The target was an arthropod alpha-actinin-like protein.

Target sequence: MGELRGLKALEAWSRKATDGYKGVKVCNLTTSWRDGLAFCALIHHFRPDLIEFDSLTKENALFNNQLAFSVAAKHLGVTALLDAEDMVTCAEPDLWSVATYLSQFYEVFEGSKHRTTTTDKPSTQPSNH

Starting nanobody, numbered sequentially along the chain: DVQLQESGGGSVQAGGSLTLSCTASGLRSRDNAMGWYRQAPGKERELIATIYDGVGTNYKDSVQGRFIITRDNTGDNTKSTVTLQMNRLKPEDTAVYYCNTKELGTGRRTWGQGTRVTVSS

This is the structural model for those sequences.
């Protein structure tokens, strides 16, 4: 019950943060994130210096995910728990893996507003594949 | 300050090739996006190719498969050379081509002076 409510809050937060980005519509914590545009939009919303969003296309999904994961790790301290090739090749990314990854962004960008109890699965190891 | 020097522009017949070069100096780090923009007469400047250090390359659809951006970071972290190999050129590729850097972390941009490319039928 609390985990579901935390997941819905994380989805709503990320949808709001990415609202207005061309080609981005966050409807879930799985397939909406496959092409990497939503990750790039999320980063750009808070740190527009890190992403050239207007140059990105959904068709270059591998690059989009690689860019997001690399930039987030290097500049935001967000551990790259997801693999860019897995995001592109998997028809439905693992819900808990995506949620755990996104909760790191929530902590970095909103840390003083909300506790980080929305996803507490131990997924900080290479098992995020 | 960052300085960019472009070279390699010129005239070529359709179907031909050109290689543009951009030498950057005064970079604060390799943590940047470098790329090529172009501006045709009467048009807005458009981003056509980007390379991020340690990540990869991205291309506008109109040049995908014909243009190849590469980066050489030989030497220290304050210098970089980016090239744009342009193959199977078309008259619509006629433009002034500008090198650009965007420093990640600050968003600071530096533009080159531009190099003209003319592709004749």
């Amino acid at each position: 019950m609390g985990e579901l409510r935390g997941l819905k809050a994380l989805e709503a937060w990320s949808r709001k943060a990415t609202d207005g980005y061309k080609g981005v519509k966050v409807c879930n914590l799985t397939t909406s994130w496959r092409d990497g545009l939503a990750f790039c939009a999320l980063i750009h919303h808070f740190r527009p210096d890190l992403i050239e969003f207007d140059s990105l296309t959904k068709e270059n999904a591998l690059f989009n995910n690689q860019l997001a994961f690399s930039v987030a790790a290097k500049h935001l301290g967000v551990t790259a728990l997801l693999d860019a090739e897995d995001m592109v090749t998997c028809a439905e990314p693992d819900l808990w893996s995506v949620a755990t990854y996104l909760s790191q962004f929530y902590e970095v960008f909103e840390g003083s507003k909300h506790r980080t109890t929305t996803t507490d699965k131990p997924s900080t190891q290479p098992s995020n594949h | 300050d960052v300085q960019l020097q472009e070279s390699g522009g010129g005239s070529v017949q359709a179907g031909g090739s050109l290689t543009l070069s951009c030498t950057a100096s005064g970079l604060r780090s390799r943590d940047n996006a470098m790329g090529w923009y172009r501006q045709a007469p009467g048009k807005e400047r458009e981003l056509i190719a980007t390379i991020y250090d340690g990540v990869g390359t991205n291309y506008k659809d109109s040049v995908q498969g014909r243009f190849i951006i590469t980066r050489d970071n030989t030497g220290d972290n304050t210098k970089s050379t980016v090239t744009l190999q342009m193959n199977r050129l078309k008259p619509e590729d006629t433009a002034v081509y500008y090198c650009n850097t965007k420093e990640l972390g600050t968003g600071r941009r530096t533009w080159g002076q531009g190099t003209r490319v003319t592709v004749s039928s």

Nothing was measured in a laboratory: the structures were predicted, and each effect was judged from the computed interface.

The first mutant put leucine in place of the binder's Asp31 and tyrosine in place of both Lys102 and Gly105. Predicted affinity fell sharply against the starting design, which remained the reference. Asp31 had formed a salt bridge with target Lys74, Lys102 another with target Glu52, and Gly105 a backbone hydrogen bond with target Asp49. Removing both charges may have been costly, but the mutant could not be placed reliably on the target, so its own contacts were unknown.

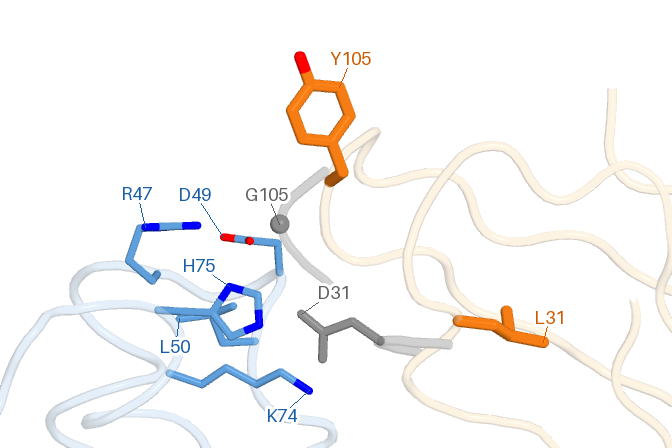
Tyrosine in place of Gly105 and leucine in place of Asp31, overlaid on the reference pose, with old side chains gray, new ones orange, and target residues including Asp49, Lys74 and His75 blue. Each close-up shows one of several predicted models, with close polar atoms joined by dashes; the text follows the consensus of the predictions, so the two can differ.

Tyrosine in place of Gly56, together with methionine in place of Leu104, gave a large predicted loss. In the reference, Gly56 had grazed target Phe63, and Leu104 had rested against target Leu50. No dependable binding mode emerged, and these modest contacts did not explain the result.

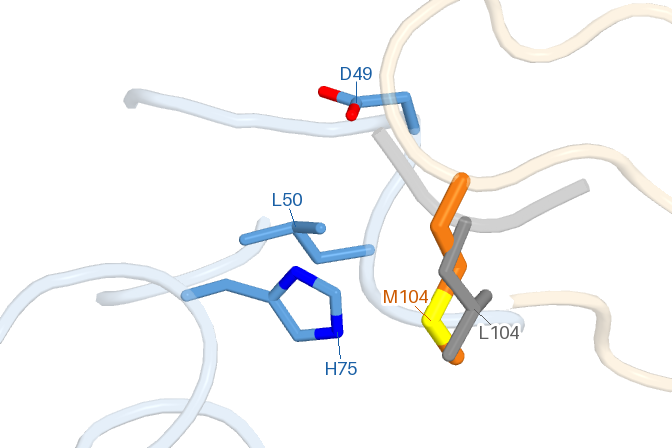
Methionine in place of Leu104, beside target Asp49, Leu50 and His75.

With leucine in place of binder Thr57, glutamine in place of Asn58 and asparagine in place of Glu103, predicted affinity fell steeply. Asn58 had been the most engaged of these residues, hydrogen bonding to the target's Ser55 backbone and Asn60 while lying against Phe63. The longer glutamine may have fitted this site poorly, although the modelled complex was too uncertain to show it and the other mutations could have contributed.

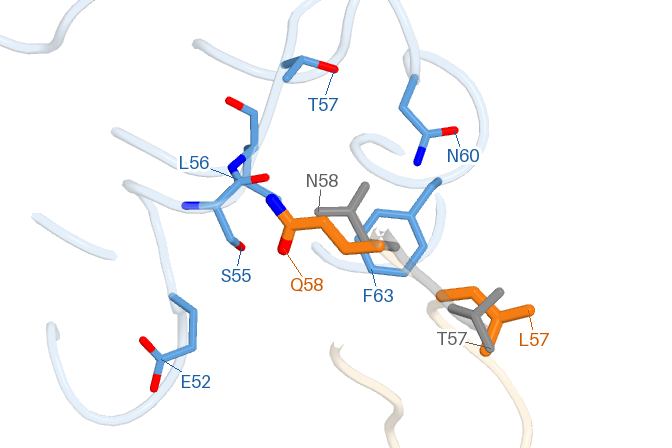
Glutamine in place of Asn58 and leucine in place of binder Thr57, overlaid on the reference pose near target Ser55, Asn60 and Phe63.

The next mutant combined histidine in place of Tyr52, leucine in place of Asn58 and phenylalanine in place of Leu104. A large predicted loss followed, with no trustworthy orientation on the target. Tyr52 had covered target Glu52, Phe63 and Leu67 and hydrogen bonded to the Glu52 backbone. Histidine offers less nonpolar surface, leucine lacks asparagine's hydrogen-bonding amide, and phenylalanine would change the fit against target Leu50; any of these could have mattered.

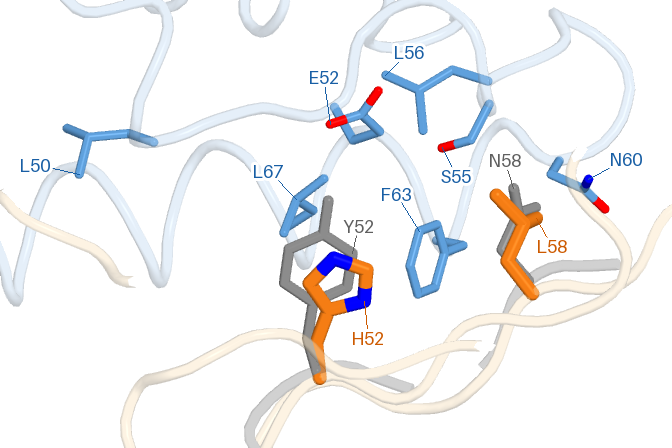
Leucine in place of Asn58 and histidine in place of Tyr52, near target Glu52, Asn60, Phe63 and Leu67.

Methionine in place of Thr50, phenylalanine in place of Lys102 and methionine in place of Leu104 produced a predicted gain. Position 102, in CDR3, gave up its salt bridge to target Glu52 and its hydrogen bond to the Pro48 backbone, and the new ring lay against target Leu50, Ile51 and Glu52. Binder Arg109 still paired with Glu52, so nonpolar packing may have been worth more than another positive charge. Met50 only brushed target Glu52, and Met104 lightly touched target Asp49, Leu50, Val71 and His75. No mutation could be credited alone, and all three passed into the new reference.

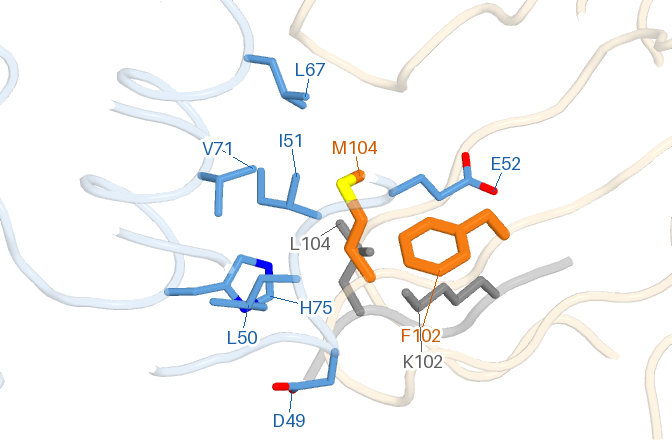
Phenylalanine in place of Lys102 and methionine in place of Leu104, with target Leu50, Ile51, Glu52, Val71 and His75.

On this background, leucine in place of Arg30, alanine in place of Tyr52 and asparagine in place of Gly56 lowered predicted affinity greatly. Arg30 had made no lasting contact and Gly56 only a faint one, whereas Tyr52 had leaned on Phe63 and Leu67 of a target helix. Loss of that ring was the likeliest cause, though no reliable structure supported the inference.

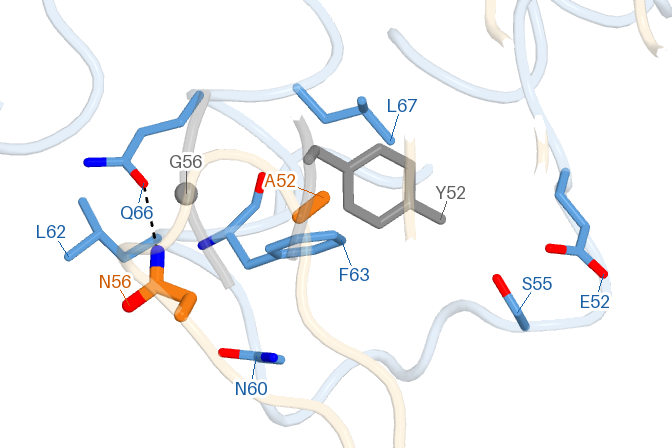
Alanine in place of Tyr52 and asparagine in place of Gly56, near target Phe63, Gln66 and Leu67.

When glutamate was put in place of Arg30 and threonine in place of Phe102, the predicted loss was severe and the binder's placement became doubtful. Only Phe102 had been in steady contact, along target Leu50, Ile51 and Glu52. A small, polar threonine probably could not cover that stretch, although the charge reversal at position 30 may also have counted.

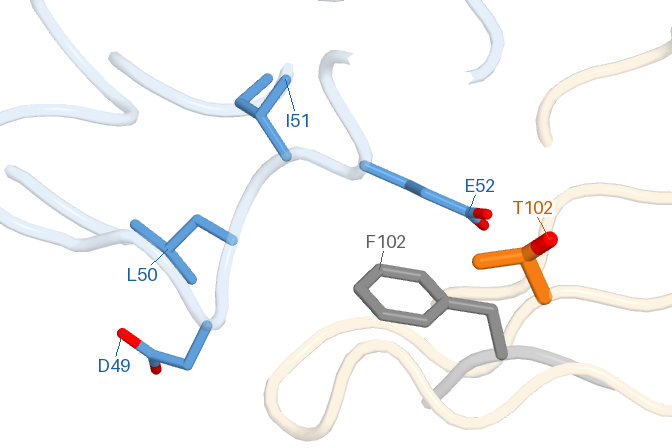
Threonine in place of Phe102, beside target Asp49, Leu50, Ile51 and Glu52.

Asparagine in place of Asp31, with tyrosine in place of both Phe102 and Arg109, brought a large predicted loss. The mutations removed the charges that had paired with target Lys74 and Glu52, and added a hydroxyl to the ring beside target Leu50 and Ile51. The missing salt bridges offered a plausible reason, but the new contacts could not be established.

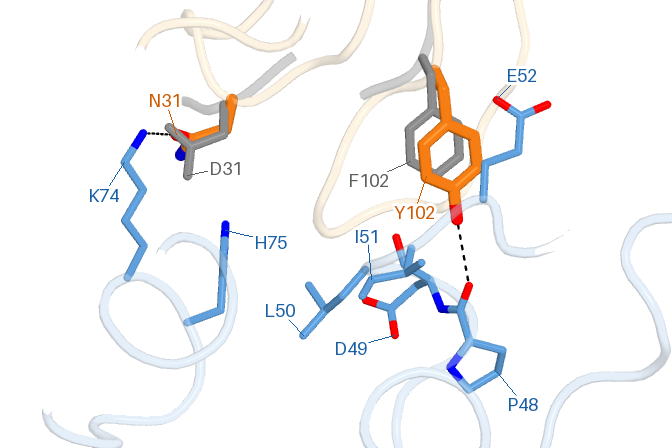
Tyrosine in place of Phe102 and asparagine in place of Asp31, with target Leu50, Ile51, Glu52, Lys74 and His75.

Asparagine in place of Asp31 was then paired with aspartate in place of Gly105. Predicted affinity fell far below that of the reference, leaving no credible complex. Asparagine might preserve a hydrogen bond to target His75, but cannot form the salt bridge to Lys74. Gly105 had bonded backbone to backbone with target Asp49, so an aspartate there may also have brought like charges together.

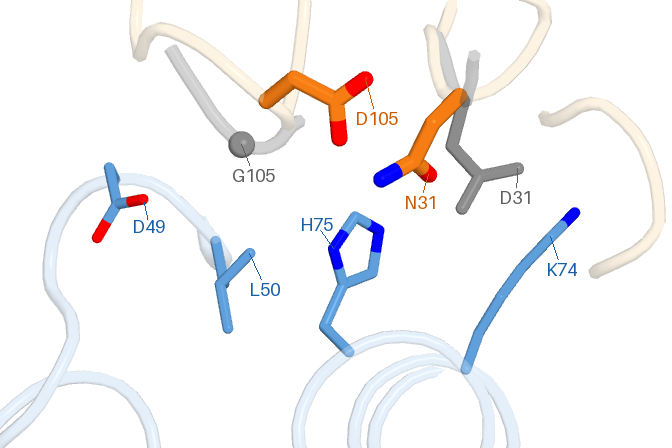
Aspartate in place of Gly105 and asparagine in place of Asp31, overlaid on the reference pose near target Asp49, Lys74 and His75.

Isoleucine in place of Gly56, serine in place of Asn58 and leucine in place of Arg109 left predicted affinity about level. Ile56 gained packing against target Phe63 and Gln66. Ser58 lay against target Asn60 and Phe63 without the former hydrogen bonds, and Leu109 touched target Glu52 without a salt bridge. Added packing may have offset the lost polar bonds, and the reference was kept.

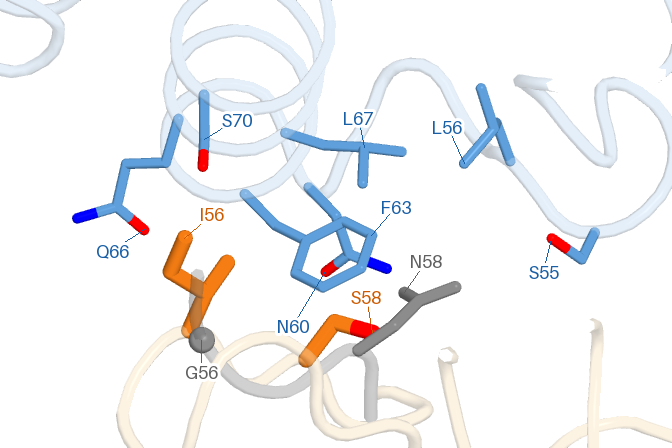
Serine in place of Asn58 and isoleucine in place of Gly56, near target Asn60, Phe63 and Gln66.

With tyrosine in place of Gly56 and threonine in place of Asn58, predicted affinity rose, and this mutant became the reference. Tyr56 spread over target Phe63 and Gln66. Thr58 lost the bond to the target's Ser55 backbone but kept the one to Asn60, along with the contact with Phe63. Nearby, binder Met50 reached target Phe63, Tyr52 reached Val71, and Asp53 formed a salt bridge with Lys74, while binder Val55 withdrew from Gln66 and Leu67. Tyr56 and Met104, earlier a large predicted loss as a pair, were now both present, so their effect seemed to depend on the surrounding residues.

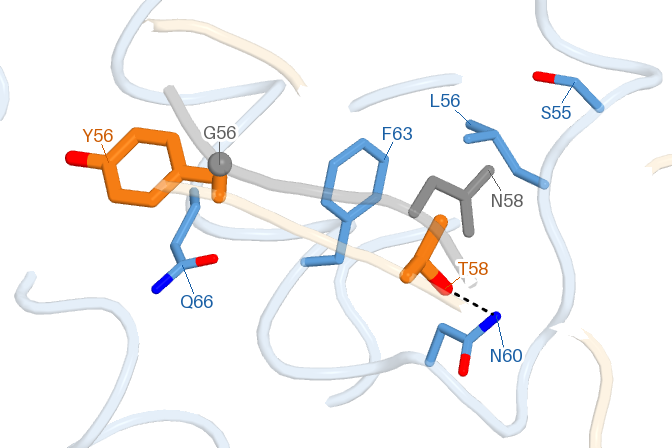
Threonine in place of Asn58 and tyrosine in place of Gly56, near target Asn60, Phe63 and Gln66.

Lysine in place of both Arg28 and Arg109, with aspartate in place of Asn100, yielded a predicted gain, and all three were carried forward. The contacts did not explain it. Position 28 had no stable contact before or after, Asp100 sat near the like charge of target Glu52, and Lys109 kept the salt bridge to Glu52 but lost one that arginine had by then made with target Asp54.

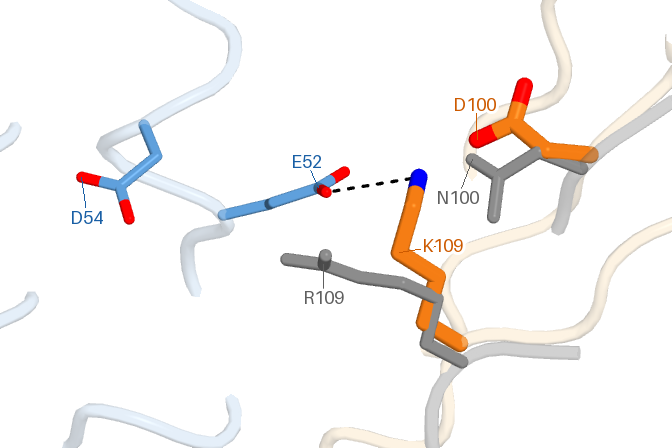
Lysine in place of Arg109 and aspartate in place of Asn100, with target Glu52 and Asp54.

Tyrosine in place of Asp53 and lysine in place of both Tyr56 and Gly105 caused a steep fall in predicted affinity. The mutant, whose position on the target was unresolved, lacked an acidic partner of target Lys74 and the ring that had covered Phe63 and Gln66. Lysine at 105 might also have disturbed the backbone bond to target Asp49.

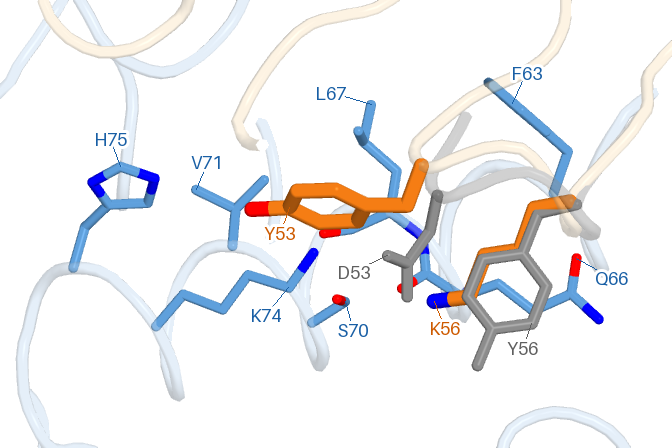
Lysine in place of Tyr56 and tyrosine in place of Asp53, overlaid on the reference pose near target Phe63, Gln66 and Lys74.

A mutant with asparagine in place of Asp53 and serine in place of both Tyr56 and Thr58 showed a large predicted loss. These CDR2 residues had engaged target Lys74, Gln66, Phe63 and Asn60. Serine at 58 had been tolerated earlier alongside Ile56, which pointed toward the lost charge at 53 or the lost bulk at 56, though the complex was too ill-defined to tell.

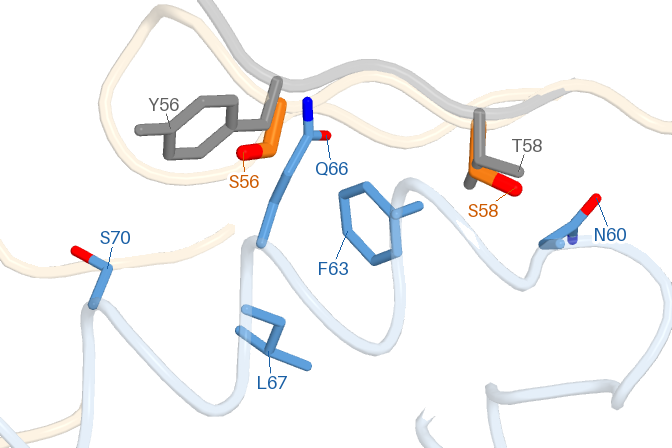
Serine in place of both Thr58 and Tyr56, overlaid on the reference pose near target Asn60, Phe63 and Gln66.

Alanine in place of Thr58 and histidine in place of Gly105 led to a predicted loss, and the reference stood. Ala58 still touched target Asn60 and Phe63 but had no hydroxyl to bond with Asn60. His105 retained the backbone bond to target Asp49, making the missing hydrogen bond at 58 the more visible explanation, although a cost from histidine could not be excluded.

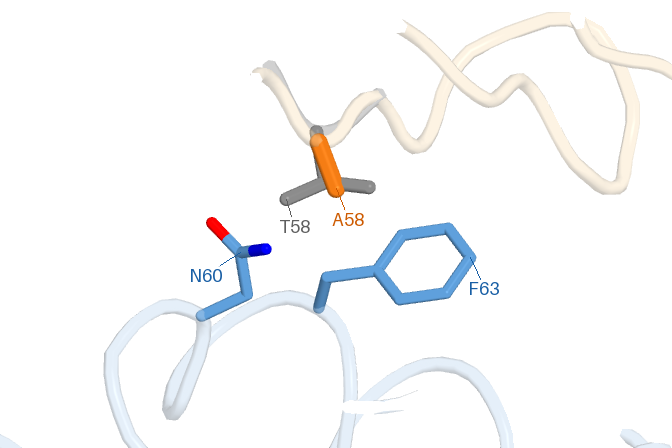
Alanine in place of Thr58, beside target Asn60 and Phe63.

The best design was therefore the reference carrying Lys28, Met50, Tyr56, Thr58, Asp100, Phe102, Met104 and Lys109, a large predicted gain over the start with a confidently modelled interface.

Final sequence: DVQLQESGGGSVQAGGSLTLSCTASGLKSRDNAMGWYRQAPGKERELIAMIYDGVYTTYKDSVQGRFIITRDNTGDNTKSTVTLQMNRLKPEDTAVYYCDTFEMGTGRKTWGQGTRVTVSS

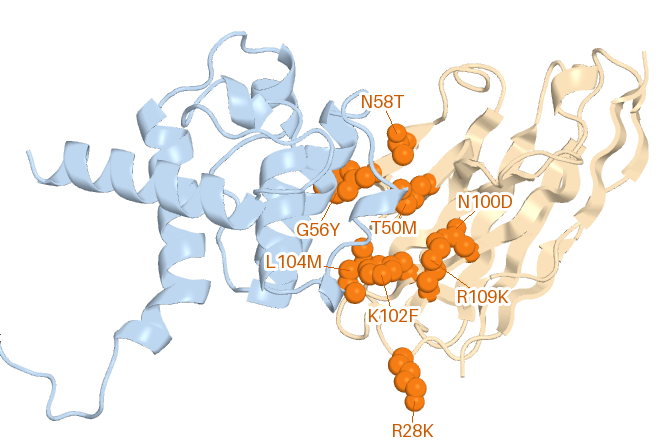
The final complex, with the target pale blue, the binder pale orange, and side chains that differ from the start as orange spheres.

The predictions favored a binder that covered the target's nonpolar surface and paired with the charges around it. In CDR2, this meant aromatic rings at 52 and 56 and methionine at 50 against the target helix bearing Phe63, Gln66, Leu67 and Val71, with threonine at 58 to hydrogen bond to Asn60. In CDR3, it meant phenylalanine at 102 and methionine at 104 around target Leu50, with glycines at 105 and 107 bonding to the backbone of target Asp49. Aspartates at binder positions 31 and 53 met target Lys74, and a basic residue at 109 met Glu52, although one mutant lost that charge without a net predicted cost. The predictions disfavored combinations that neutralized Asp31 or Asp53, replaced the rings at 52, 56 or 102 with small side chains, or added a side chain at 105. Because mutations always came in groups, each preference at a single position remained an inference.